# Designing a minibinder for an S1 motif protein

The target is an S1 motif domain-containing protein from Cyanophyceae.

Target sequence: MMHPDEVNKRFPRGKKVCGIVCQHRHFGLFVEIPGTDILGLVDTTGYKSTDSYPEIGSEIEVTILQFRDSENPLKRHFRLGVNSAIFSTDI

Starting binder: SFEEQEITEEDERRIDEFVRIMARSPKSLRRDFLRSAREYLEAVRRGEGEEYARSLIILADLLGGDRLGDLAAALADRPAAILRQYRRVKALQ

The two are predicted to dock like this:
């Protein structure tokens, strides 16, 4: 498990990184962050369905908004920001 | 399949507490959990359970708070226990 000091050093708030879309959930878009075992979450509760989400496996640019740390590694995640343009309007 | 896995006394204690917290939680949280747990169980049958377990834990933590997240994490690799938890939360509806 990566130490929180190292996480904050490598992934400070505002940093832009490439992530890989890995799950479509009604409450969020889940994104893998290369070089970590820490899952990223884009809040999508403003969308009615997952039809507009970028495809699983695609690379997207994400911005680190927050690292939500926990002593339990399974609860650790980043909150991420994205440009709304990554969501499809053609559906 | 996972349905044949034994549910331990410790699992039942954790499920009891999870269900008690869910009973006093908003209906929207129970609905979101039920949907996510069902999707997790379907993913387990496809061999994709690990990733779905993590998103279920994050849902519980994000919307239900630290204790609910801890309880979900403790059961994350035990799909038989998650199925029982799902059934008990569904019975609250």
């Amino acid at each position: 498990m990566m130490h929180p000091d190292e996480v904050n050093k490598r992934f400070p708030r505002g940093k832009k990184v490439c992530g890989i879309v890995c799950q479509h959930r009604h409450f969020g878009l889940f994104v893998e962050i290369p070089g970590t075992d820490i899952l990223g979450l884009v809040d999508t509760t403003g969308y009615k369905s997952t039809d507009s989400y970028p495809e699983i496996g695609s690379e997207i640019e994400v911005t680190i908004l927050q690292f939500r740390d926990s002593e339990n590694p399974l609860k650790r995640h980043f909150r991420l920001g994205v440009n709304s343009a990554i969501f499809s309007t053609d559906i | 399949s996972f349905e044949e896995q034994e549910i331990t006394e410790e699992d039942e204690r954790r499920i009891d507490e999870f269900v008690r917290i869910m009973a006093r939680s908003p209906k929207s949280l129970r609905r979101d959990f039920l949907r996510s747990a069902r999707e997790y169980l379907e993913a387990v049958r496809r061999g994709e359970g690990e990733e779905y377990a993590r998103s279920l834990i994050i849902l519980a933590d994000l919307l239900g708070g630290d204790r609910l997240g801890d309880l979900a994490a403790a059961l994350a690799d035990r799909p038989a226990a998650i199925l029982r938890q799902y059934r008990r939360v569904k019975a609250l509806q």

Every structure and effect described here is computed by a prediction model, not measured.

Design 1. The swaps are L29→H and R35→N, and predicted binding improves on the starting binder, our first reference. Both sit in helix 2. N35 rests against the target's H26, as the arginine did, while position 29 has no lasting contact with either side chain. The contacts don't explain the gain, and neither swap can be credited alone. Both carry forward into the new reference.

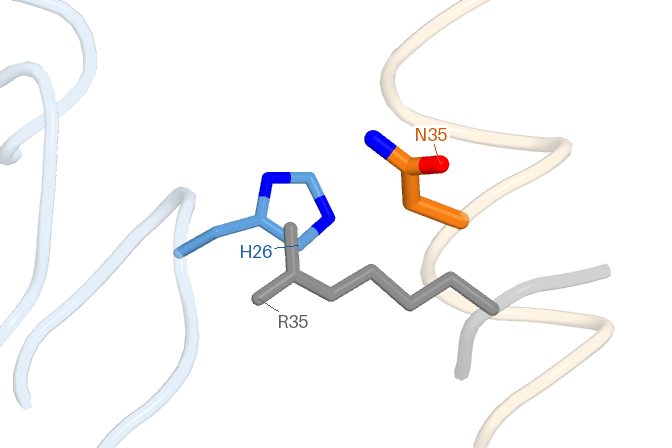
R35→N beside the target's H26, with the old side chain in gray, the new one in orange and the target in blue. These views use one predicted model apiece and draw its polar contacts as dashes; the text goes by what most predictions agree on, which may be fewer bonds.

Design 2. For the E51→H variant, we'd expect weaker binding than the reference's. In helix 3, the glutamate only grazes the target's Q23. Histidine leans on Q23 and forms hydrogen bonds with it and with the backbone of the target's C22. These added contacts don't account for the loss, though giving up a negative charge might. E51 stays.

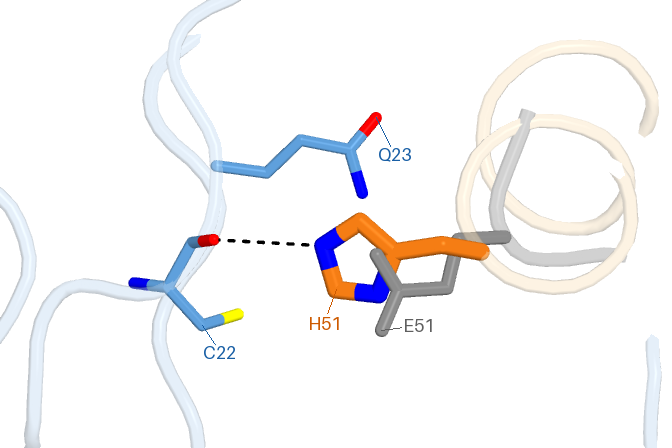
E51→H with the target's C22 and Q23.

Design 3. Were the binder to take on S36→R, the predicted result would be a large loss of binding. This helix 2 serine hydrogen-bonds to the target's R25, and with arginine there, the binder can't be placed reliably. A long, positive side chain probably crowds and repels R25. We keep the serine.

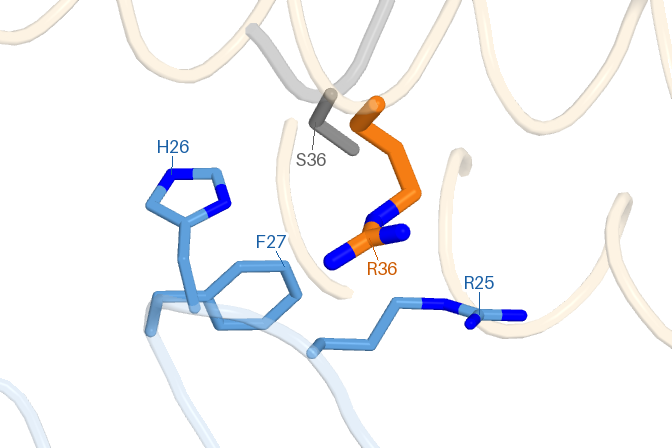
S36→R with the target's R25, H26 and F27.

Design 4. With S36→K and R54→F, predicted binding falls far below the reference's. S36 had bonded to the target's R25, while R54 in helix 3 had bonded to the target's D37 backbone and lain against L39. The variant has no dependable bound structure. Lysine may repel R25, and a phenylalanine ring cannot donate that backbone bond, but the two effects can't be separated. Neither swap is kept.

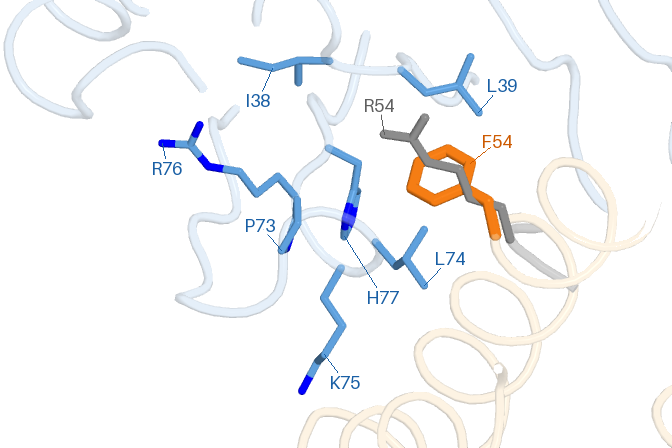
R54→F with the target's I38, L39 and P73 through H77.

Design 5. For I58→Y with D61→E, both in helix 3, we'd expect much weaker binding. I58 nestles among the target's F30, L39 and H77. Tyrosine loses L39 and bonds to the target's backbone at L74 and R76. E61 retains the aspartate's salt bridges to the target's R68 and R79, but the binder's R54 and D66 each lose a hydrogen bond. The two larger residues may shift the binder out of position, and both are dropped.

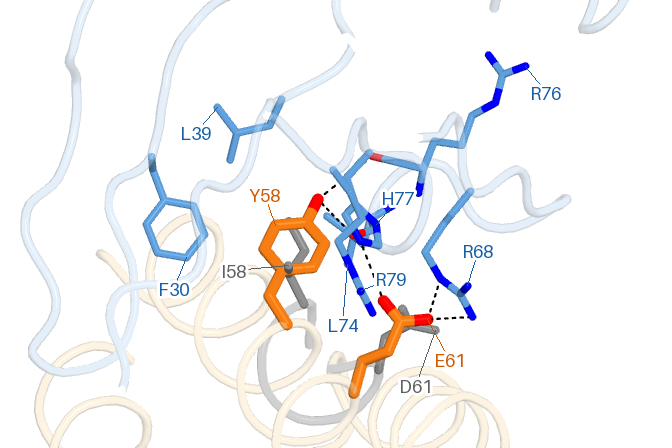
I58→Y and D61→E among target residues including F30, L39, R68, H77 and R79.

Design 6. Were the binder to adopt L59→Y and D61→L, modelled binding would drop sharply. In the reference, L59 touches the target's F27 and D61 pairs with its R68 and R79. No trustworthy placement emerges for the variant. Leucine cannot form those salt bridges, a plausible cause, although tyrosine's bulk could also contribute. The reference stands.

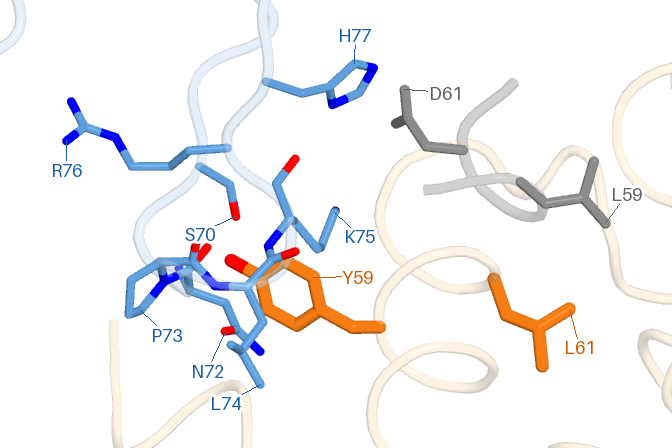
D61→L and L59→Y overlaid on the reference's pose, near the target's S70 and N72 through H77.

Design 7. The swap is D32→M, and predicted binding is greatly improved. This helix 2 position keeps its contact with the target's H26 and now reaches T45 too. Elsewhere, the binder's S36 gains a hydrogen bond to H26, and its R54 and L62 settle against the target's L74 and D43, respectively. A longer, less polar side chain seems to suit this patch better than a short acid. M32 joins the reference.

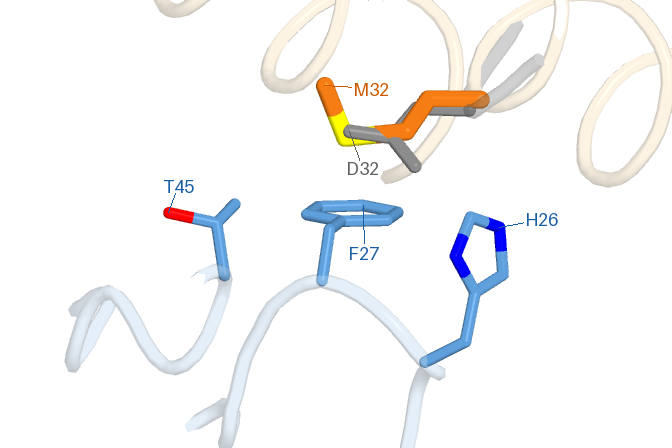
D32→M with the target's H26, F27 and T45.

Design 8. For the Y52→V variant, we'd expect binding on par with the reference's. The helix 3 tyrosine lies against the target's R25, which the smaller valine hardly reaches. Meanwhile, the binder's D61 gains a hydrogen bond to the target's H77. Either the ring contributes little or the new bond offsets its loss. Y52 stays.

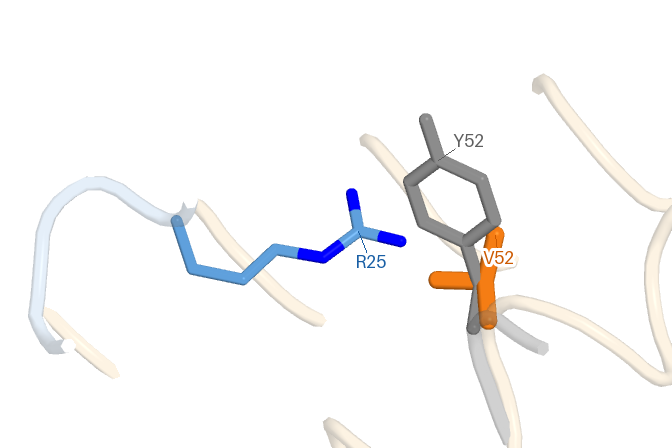
Y52→V beside the target's R25.

Design 9. Were the binder to take on D61→S, the computed result would be a loss of binding. Serine gives up the salt bridges to the target's R68 and R79 and merely brushes R68 and K75. The binder's D66 also loses its bridge to R68, and L62 leaves the target's D43. A small neutral residue appears unable to hold this basic patch, so D61 remains.

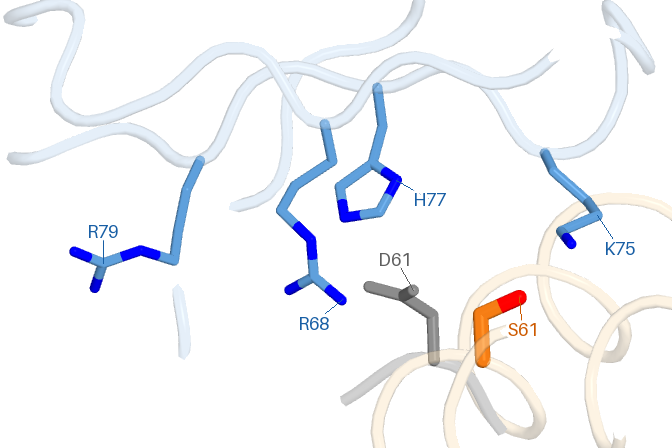
D61→S with the target's R68, K75, H77 and R79.

Design 10. With M32→K, predicted binding is about unchanged. Lysine still lies along the target's H26 and now hydrogen-bonds to T45, while the binder's L62 loses touch with the target's D43. Lysine's hydrocarbon stem can probably stand in for methionine, suggesting that the position tolerates a positive tip. The reference keeps M32.

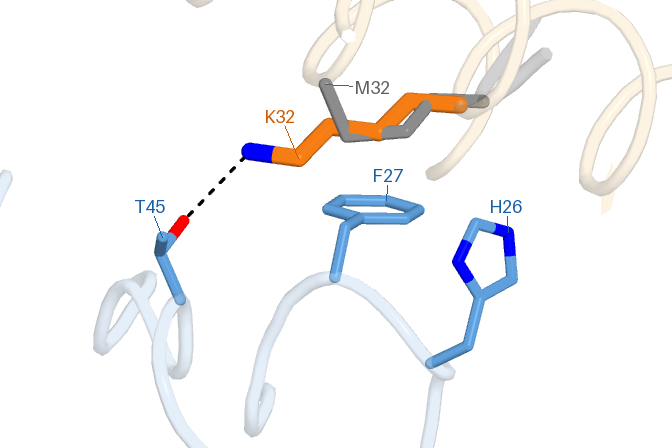
M32→K with the target's H26, F27 and T45.

Design 11. For the E51→K variant, we'd expect weaker binding. In the current reference, E51 forms a salt bridge with the target's R25. Lysine trades this for hydrogen bonds with the target's C22 and Q23, and the binder's M32, N35 and S36 all lose contacts with the target's H26. Reversing the charge beside R25 likely costs more than the new bonds return. The swap is dropped.

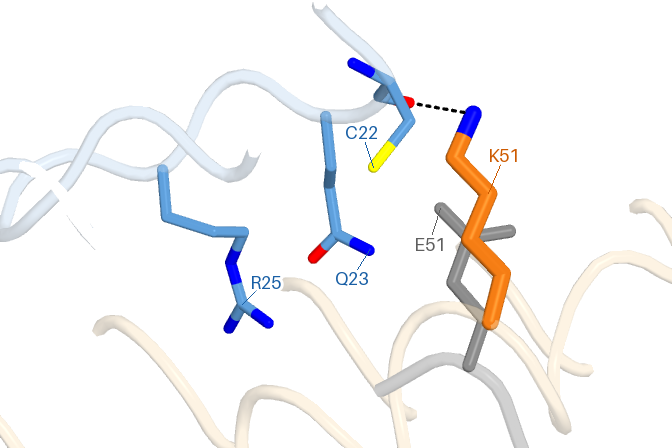
E51→K with the target's C22, Q23 and R25.

Design 12. Were the binder to carry E51→R and D61→T, predicted binding would decline. R51 stays against the target's Q23 but cannot pair with R25. T61 only skims the target's K75, and the bridges to R68 and R79 disappear, including the one from the binder's D66. Losing either acid could explain the result, in line with the earlier single swaps. Neither change is kept.

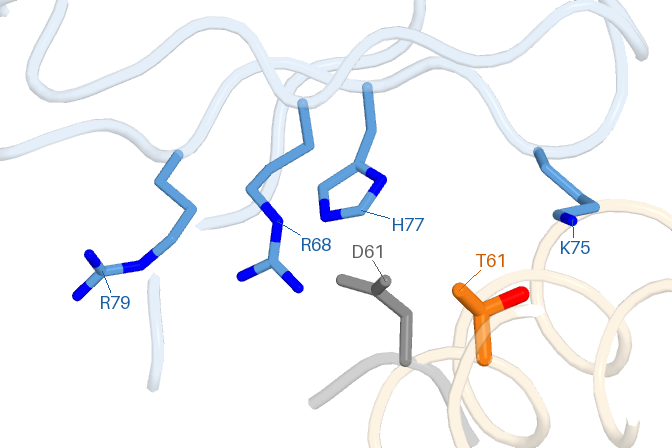
D61→T with the target's R68, K75, H77 and R79.

Design 13. The swap is D61→E alone, and modelled binding is weakened relative to the reference. Glutamate keeps the charge and the bridge to the target's R68, yet loses R79 and H77. The binder's L62 also parts from the target's D43. One extra carbon apparently misplaces the acid, so length seems to matter as well as charge. Aspartate stays.

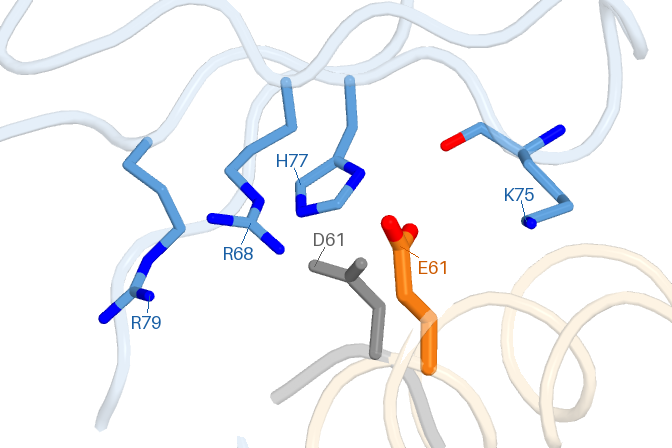
D61→E with the target's R68, K75, H77 and R79.

Design 14. For D61→W with D66→Q, we'd expect far weaker binding. Tryptophan spreads over the target's R68, K75 and H77 but makes no salt bridges. In helix 4, Q66 loses the aspartate's bridge to R68 and its backbone hydrogen bond to K75. Broad contact seems a poor substitute for two negative charges here, though each swap's share is unknown. Both are discarded.

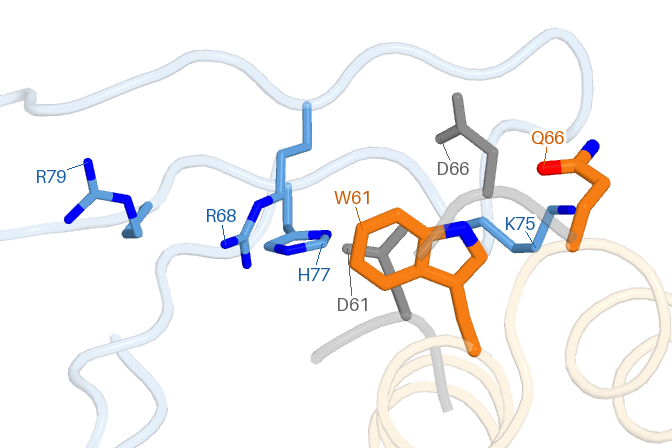
D61→W and D66→Q with the target's R68, K75, H77 and R79.

Design 15. Were the binder to take on E51→W, the prediction would be a steep loss of binding. Glutamate touches the target's Q23 and pairs with R25, whereas the variant finds no convincing bound arrangement. The loss exceeds those with histidine or lysine, hinting that bulk adds to the cost of removing the charge. E51 remains.

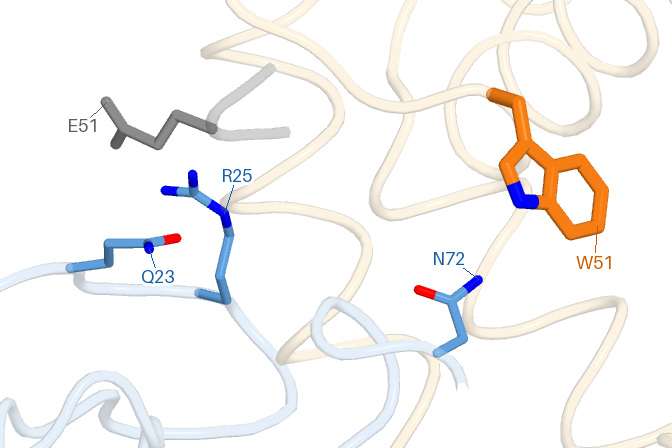
E51→W overlaid on the reference's pose, with the target's Q23, R25 and N72.

Design 16. With L59→Y and L62→M in helix 3, predicted binding is much weakened. Y59 still meets the target's F27, while position 62 moves from the target's D43 to R79. The binder's Y52 and S55 now touch F27 too, and its N35 leaves the target's H26. This may reflect a poorer fit around F27, but the contacts don't clearly explain so large a drop. Both leucines stay.

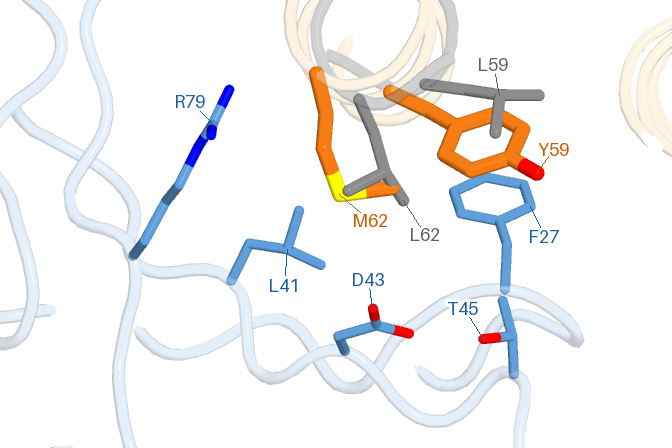
L62→M and L59→Y with the target's F27, L41, D43, T45 and R79.

Design 17. For M32→L with A53→K, we'd expect stronger binding than the reference's. Leucine covers the target's H26 and T45, as methionine did. In helix 3, K53 just reaches the target's L74, where alanine had no consistent contact, and the binder's E51 slips off the target's Q23. These small changes don't explain the gain or show which swap supplies it. Both are kept.

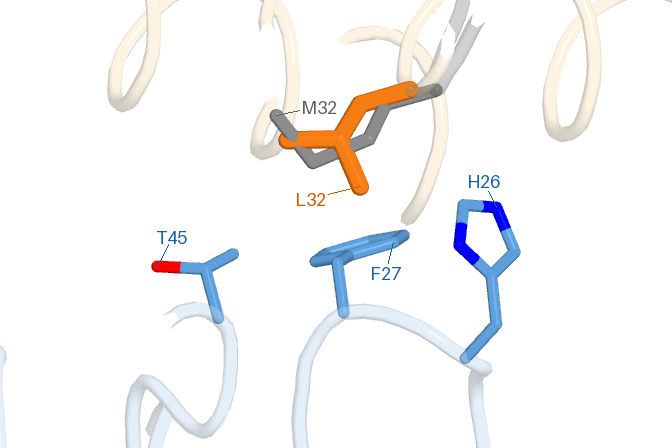
M32→L with the target's H26, F27 and T45.

The best overall is design 17, which carries L29→H, D32→L, R35→N and A53→K. Its interface is modelled with confidence, and it is predicted to bind far better than the starting binder.

Final sequence: SFEEQEITEEDERRIDEFVRIMARSPKSHRRLFLNSAREYLEAVRRGEGEEYKRSLIILADLLGGDRLGDLAAALADRPAAILRQYRRVKALQ

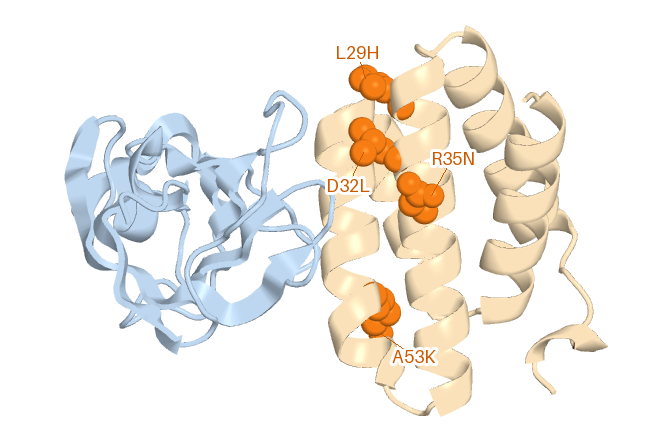
The final complex, with the target in pale blue, the binder in pale orange and the side chains that differ from the start as orange spheres.

So what does this target want from a binder? The predictions favor acids facing its basic residues: E51 opposite the target's R25, D61 between R68 and R79, and D66 and D70 toward K75. Position 61 looks especially particular, since even glutamate falls short of aspartate.

Helix 3 also supplies the nonpolar center. The binder's I57, I58, L59 and L62 cover the target's F27, F30, L41, L74 and H77, while its R54 and S55 add hydrogen bonds. On helix 2, the predictions favor a small serine at 36 and a side chain with a substantial hydrocarbon portion at 32, facing the target's H26 and T45. Methionine there gives the clearest single gain, lysine matches it, and leucine features in the best design. Position 52 tolerates valine.

The predictions argue against removing the acids at 51 and 61, or placing long positive residues at 36 or 51 near the target's R25. Every design that introduces a large aromatic at 51, 54, 58, 59 or 61 also fares much worse, although only E51→W is tested alone. Extra contacts are no guarantee of better predicted binding, particularly when they cost a salt bridge.